# Mutating a minibinder against N-acetylglutamate synthase

Target, N-acetylglutamate synthase (possibly a single domain): MPRSLDGLVLAPVADQAPGQVGTRTRFTYHEKSGEIWAEYAGGDVVRGHLVGTREGDRLDFRYVQLKHDGTTSSGHCVSTVVELPDGRVRLEESWEWESQSGTGTSVVEQVTVHDR

Starting minibinder, 80 residues: NEAEKRLNKEIRYLLDQAAVEARAENDLEKIAALYAEYSAELEEIFAKYPGHPEVSKEGRRDLDAIAAVKYDTKAWEASQ

Folding the sequences together gives this model.
Amino acid sequence: MPRSLDGLVLAPVADQAPGQVGTRTRFTYHEKSGEIWAEYAGGDVVRGHLVGTREGDRLDFRYVQLKHDGTTSSGHCVSTVVELPDGRVRLEESWEWESQSGTGTSVVEQVTVHDR
Amino acid sequence: NEAEKRLNKEIRYLLDQAAVEARAENDLEKIAALYAEYSAELEEIFAKYPGHPEVSKEGRRDLDAIAAVKYDTKAWEASQ
């Protein structure tokens, strides 16, 4: 049974190109009835949103983000949902910009609250 | 360079904690209190690694952006 993304907080495992998400970006995911959406911020992103669908372990969504330089960008992403041995969720993402040229891949993983 | 890596790691840990705990909270007053707590912890982290002001400035910006998304979303919902 695929694990729900609802209420999960995820972060990139590695920094990306400048002007994109990075290891300081946090995504709060929601899921209901095959619909997914998230809010995100951090790194170069002031405010980001994504919305799309889920079929099994495949996500298909569009995203839009406002960056600190005042510009916006948008794109399309297909992600594969993977459950890690420790029970955390990983998303393996393949994205392409629609507001500009460029494609790429990224990995985001569920974060946990750390003991101090 | 070594101190910078430790500073970045501690900032990332704080951002993880802030995002998770703010996500679970729906009371605007409690969200504001959490932000104040995280801000104080962030300043303590900066004091441990004083030689990297640009990294510290970016960390503050990141906390503020993450908090603002959560806080502004809840404030908007409450205002409707």

The site spanned a face of the target's strands, including V9, R26, T28, E39, A41 and R47, and neighboring loops carrying R24, G43, H68 and the stretch from V111 to R116. The binder met it with helices 1 and 3.

All structures and binding effects described here were computed rather than measured, so however plausible, they remain predictions. Each mutant was made from the incumbent, the best design up to that point, and compared with it.

## 1. Q17D

Binder Q17, on helix 1, only grazed target H114 and R116. Replacing it with aspartate was computed to be strongly unfavorable. The mutant could not be placed reliably on the target, a result that glutamine's faint contacts did not explain.

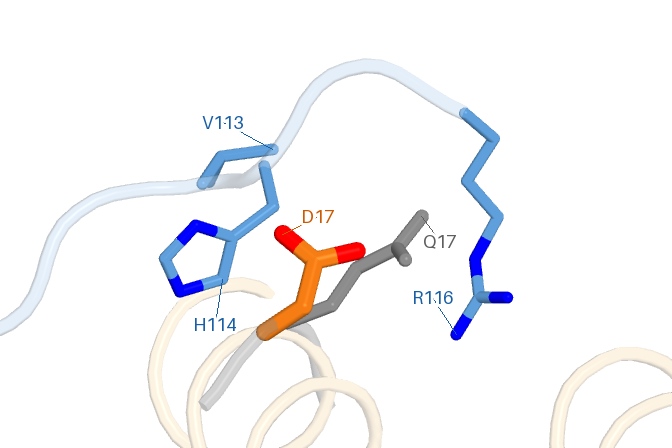
Q17D overlaid on the incumbent's pose near target V113, H114 and R116, with the old side chain gray, the new one orange and target residues blue. Dashes in these pictures mark polar contacts in a single prediction; a bond that most other predictions lack is treated as absent in the text.

## 2. I66Y

On helix 3, binder I66 rested against target R26 and A41. With tyrosine there, computed binding went down sharply. No trustworthy complex emerged, perhaps because the ring was too bulky for the space that isoleucine filled.

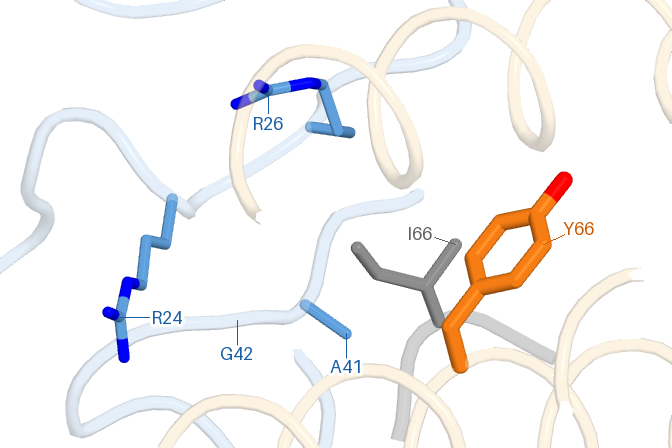
I66Y superimposed on the incumbent's pose, with target R24, R26, A41 and G42.

## 3. N8A

Binder N8, on helix 1, hydrogen-bonded to target R24. The alanine mutant was a far poorer predicted binder, with no settled position on the target. A methyl side chain cannot form that bond, which probably accounted for the loss.

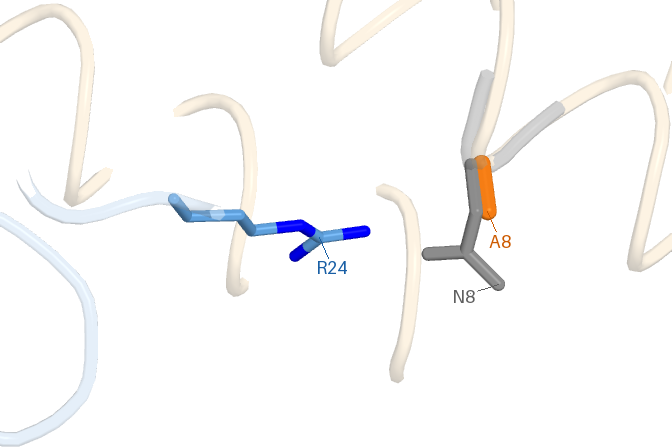
N8A beside target R24, overlaid on the incumbent's pose.

## 4. Y13F

This mutation removed the hydroxyl from binder Y13, a helix 1 residue lying against target H114. Computed binding fell steeply, and the binding mode became uncertain. Since the ring was retained, the result suggested a role for the polar group, although no hydrogen bond to the target had been seen for it.

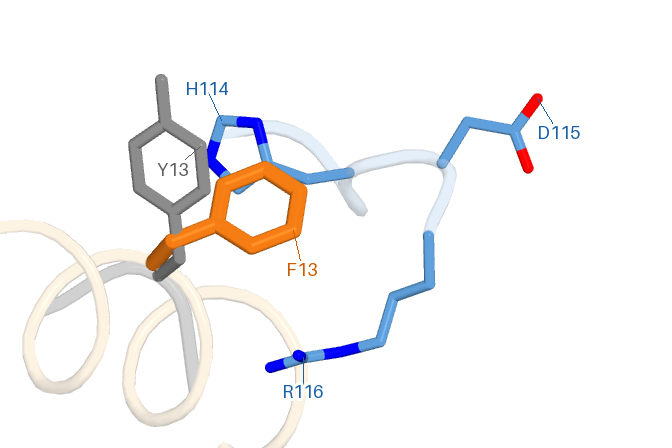
Y13F in the incumbent's pose, with target H114, D115 and R116.

## 5. N8E

Glutamate replaced binder N8, the hydrogen-bond partner of target R24. The change was computed to be highly unfavorable and gave no dependable pose. Glutamate can pair with arginine, but its extra length may have put the carboxylate in an unsuitable place.

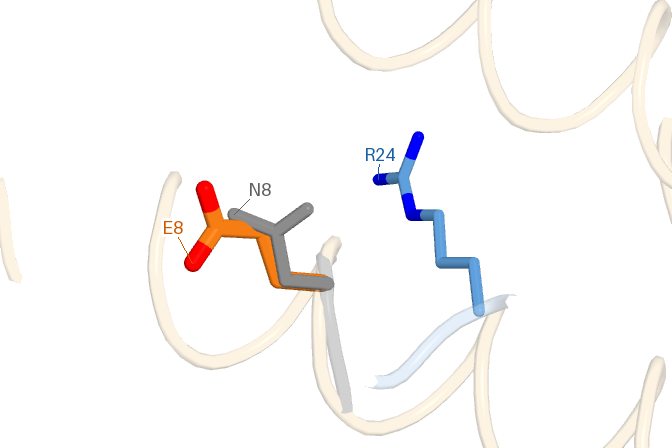
N8E and target R24, shown in the incumbent's pose.

## 6. N8Y

The same binder asparagine, with its bond to target R24, was exchanged for tyrosine. Predicted binding went far down, and the mutant's placement was unresolved. With smaller, acidic and aromatic replacements all losing, the position appeared to depend on the reach and hydrogen bonding of asparagine's short amide.

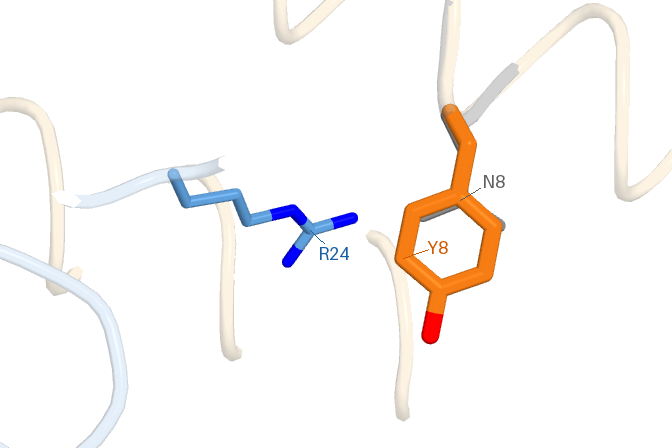
N8Y superimposed on the incumbent's pose next to target R24.

## 7. E58Y

Binder E58, on helix 3, made only marginal contact with target R24. Tyrosine here produced a much poorer predicted binder that lacked a credible pose. So slight a contact offered little explanation, though a longer-range attraction to the arginine may have been lost.

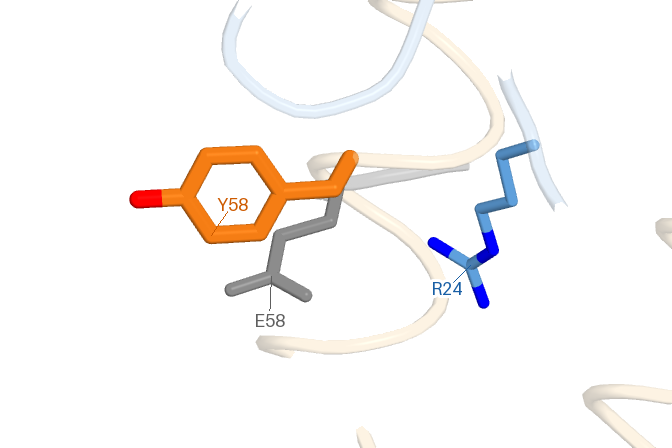
E58Y near target R24, overlaid on the incumbent's pose.

## 8. A68K

Lysine was substituted for binder A68, a helix 3 residue just within reach of target R47. Computed binding dropped heavily, leaving the starting design as the incumbent. There was no reliable complex to inspect, but repulsion between lysine and arginine was a plausible cause.

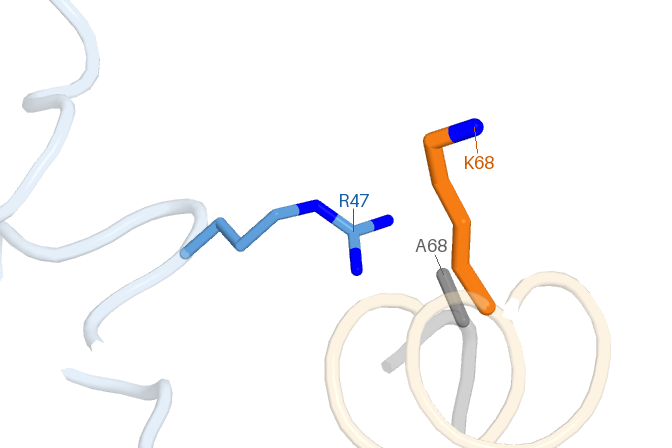
A68K in the incumbent's pose, with target R47.

## 9. R12D

Binder R12, on helix 1, leaned on and hydrogen-bonded to target T23, and made a backbone hydrogen bond with target R26. The aspartate mutant was a far better predicted binder and became the incumbent.

D12 lay against target R24 and formed a salt bridge with it. Elsewhere, binder D62 lost its packing with target G42, as did binder V69 with target R47. Trading a positive charge for a negative one beside the target's arginines probably turned repulsion into attraction, outweighing those losses.

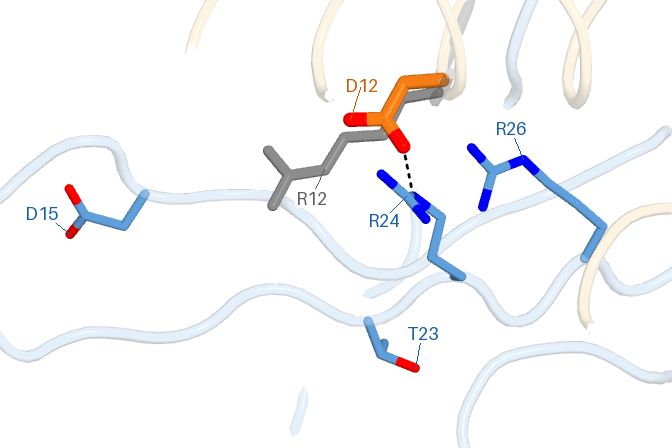
R12D with target D15, T23, R24 and R26.

## 10. D12E

Binder D12, now salt-bridged to target R24, was lengthened to glutamate. Computed binding went down, and aspartate stayed. E12 gave up the bridge for a hydrogen bond to target T23 and a backbone hydrogen bond with R26, much as arginine had made. Negative charge alone was apparently not enough, with the shorter side chain better placed to meet R24.

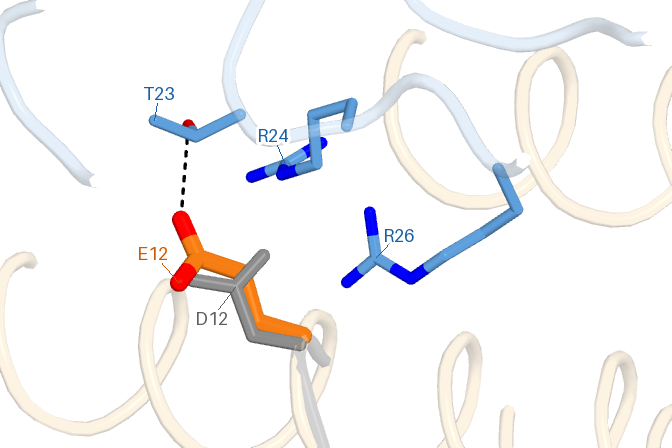
D12E with target T23, R24 and R26.

## 11. Q17D

In the incumbent carrying D12, binder Q17 sat against target R116. Changing it to aspartate was computed to be strongly favorable, and the mutation was carried forward.

D17 formed a salt bridge with target R116, hydrogen-bonded to the backbone of H114 and nestled against V113 and H114. Binder Y13, D16 and V69 also gained packing with target R116, H114 and R47, respectively. The same mutation had been very costly in mutant 1, and the only sequence difference was R12D. Possibly D12 anchored helix 1 well enough for D17 to engage the loop.

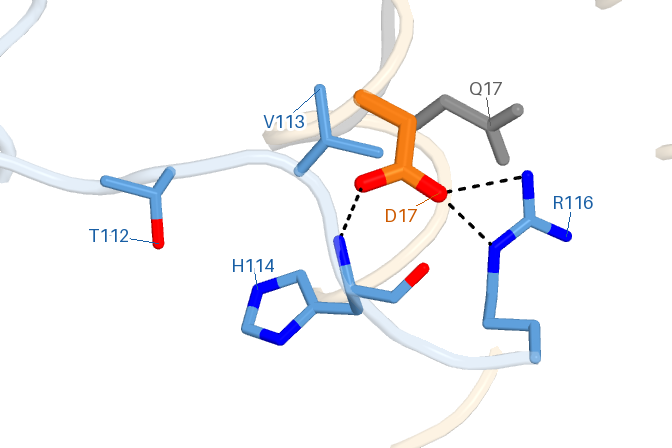
Q17D with target T112, V113, H114 and R116.

## 12. A68K

Binder A68 still only brushed target R47 when lysine was introduced alongside D12 and D17. The result was a much poorer predicted binder. K68 likewise scarcely reached R47, while binder A19 lost its packing with target V9. Losses in both backgrounds supported the idea that positive charge was unwelcome near this arginine.

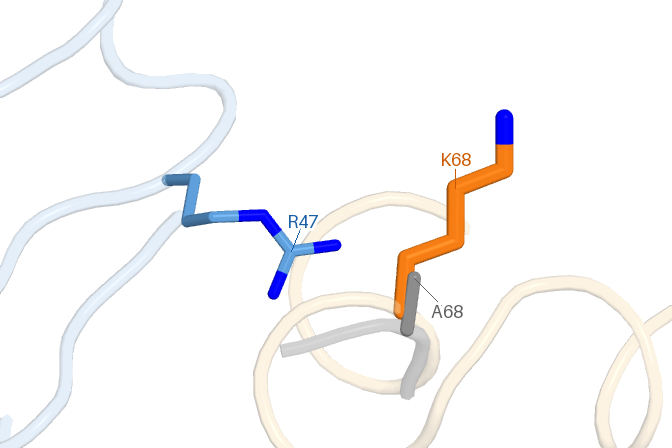
A68K beside target R47.

## 13. D62E

Binder D62, on helix 3, pressed against target R24 in a salt bridge and hydrogen-bonded to the backbone of target G43. Extending it to glutamate sent computed binding far down. No convincing pose remained. As the charge was unchanged, satisfying both partners probably required aspartate's shorter reach.

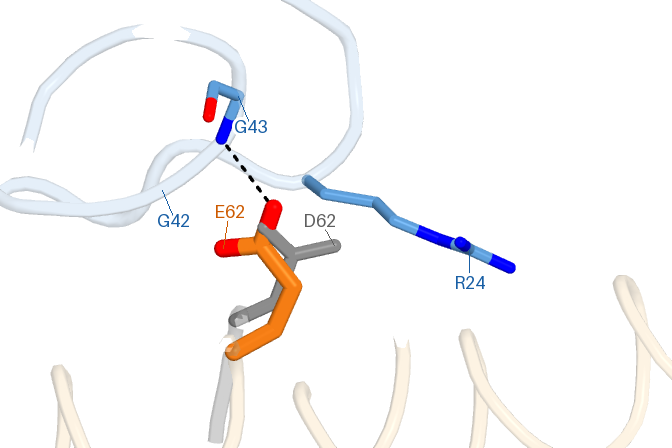
D62E with target R24, G42 and G43.

## 14. D16E

On helix 1, binder D16 made a salt bridge with target R26, touched V111 and H114, and hydrogen-bonded to H114. Glutamate in its place was computed to be very unfavorable.

E16 kept those interactions and added packing with R26. Binder D17 even gained a hydrogen bond to target H114, and binder I66 a contact with target G42. However, binder D12 lost a backbone hydrogen bond with target R26, and binder A19 its packing with target V9. The longer side chain may have kept its partners by nudging helix 1 out of position.

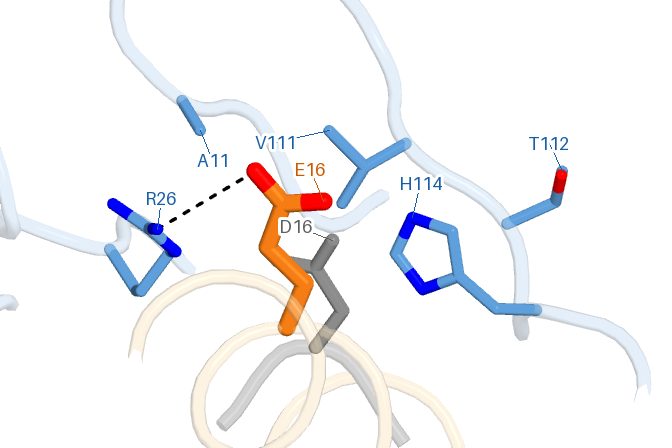
D16E with target A11, R26, V111, T112 and H114.

## 15. R61L

Binder R61, on helix 3, lay along target H68 and hydrogen-bonded to it. Computed binding went down markedly with leucine. L61 hardly reached the histidine, and although binder D12 gained packing with target R24, binder Y13, A19 and V20 lost theirs with target R116, V9 and V111, respectively. Arginine's long, polar side chain seemed to help seat the whole binder.

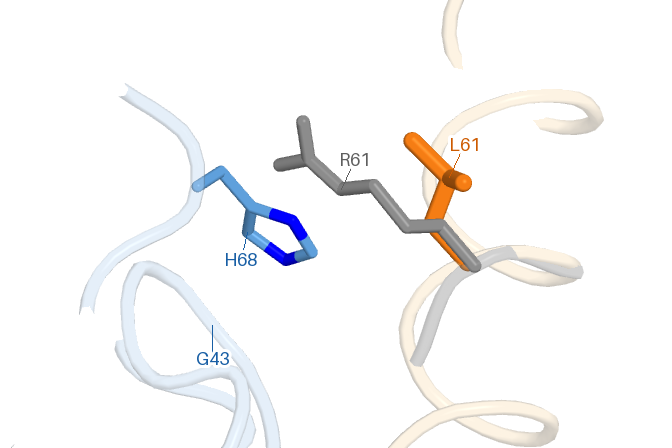
R61L with target G43 and H68.

## 16. R23A

Binder R23, on helix 1, rested on target G7 and V9 in the incumbent. Trimming it to alanine made a better predicted binder, which took over as the incumbent.

A23 only skimmed target G7, V9 and T28, while binder D12 gained a salt bridge with target R26. Removing a bulky, positive side chain may have eased repulsion from the arginine-rich site or let the helix settle more comfortably.

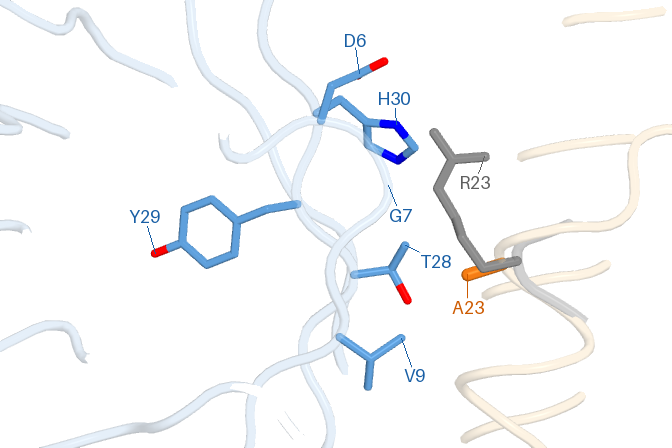
R23A with target D6, G7, V9, T28, Y29 and H30.

## 17. Y13D

Aspartate replaced binder Y13, which lay against target H114 and R116. Computed binding was essentially unchanged, so the incumbent kept tyrosine. D13 touched H114 and hydrogen-bonded to it, perhaps offsetting the lost packing with R116. Together with Y13F, this hinted that polarity mattered more than the ring, although the two mutations were made in different backgrounds.

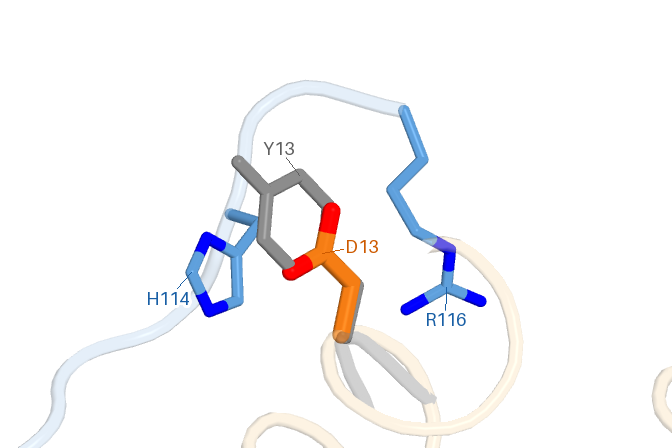
Y13D with target H114 and R116.

## The final design and what the target wants

The best design overall was mutant 16, which combined R12D, Q17D and R23A and was a far better predicted binder than the start.

Final sequence: NEAEKRLNKEIDYLLDDAAVEAAAENDLEKIAALYAEYSAELEEIFAKYPGHPEVSKEGRRDLDAIAAVKYDTKAWEASQ

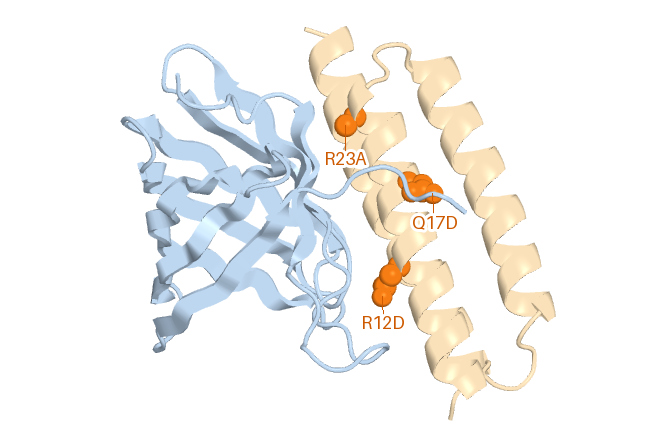
The final complex, with the target pale blue, the binder pale orange and the side chains changed by R12D, Q17D and R23A as orange spheres.

The predictions favor short acidic side chains facing the target's arginines. In the final model, binder D12 paired with target R24 and R26, D16 with R26, D17 with R116, and D62 with R24. Further salt bridges, not probed by mutation, joined binder E41, K70 and D72 to target R116, E39 and R47, respectively.

Around these charges, the predictions favor asparagine at binder position 8 for target R24, arginine at 61 for target H68, a small residue at 23, and tyrosine or aspartate at 13. Binder I11, L15, A19, V20, I66 and V69 supplied the nonpolar packing, though only I66 was varied.

They argue against lengthening the aspartates at 12, 16 or 62, placing positive charge at 12, 23 or 68, and introducing tyrosine at 8, 58 or 66. The tyrosine substitutions were tested only in the starting design, and context mattered: aspartate at 17 was computed to be favorable only once D12 was in place.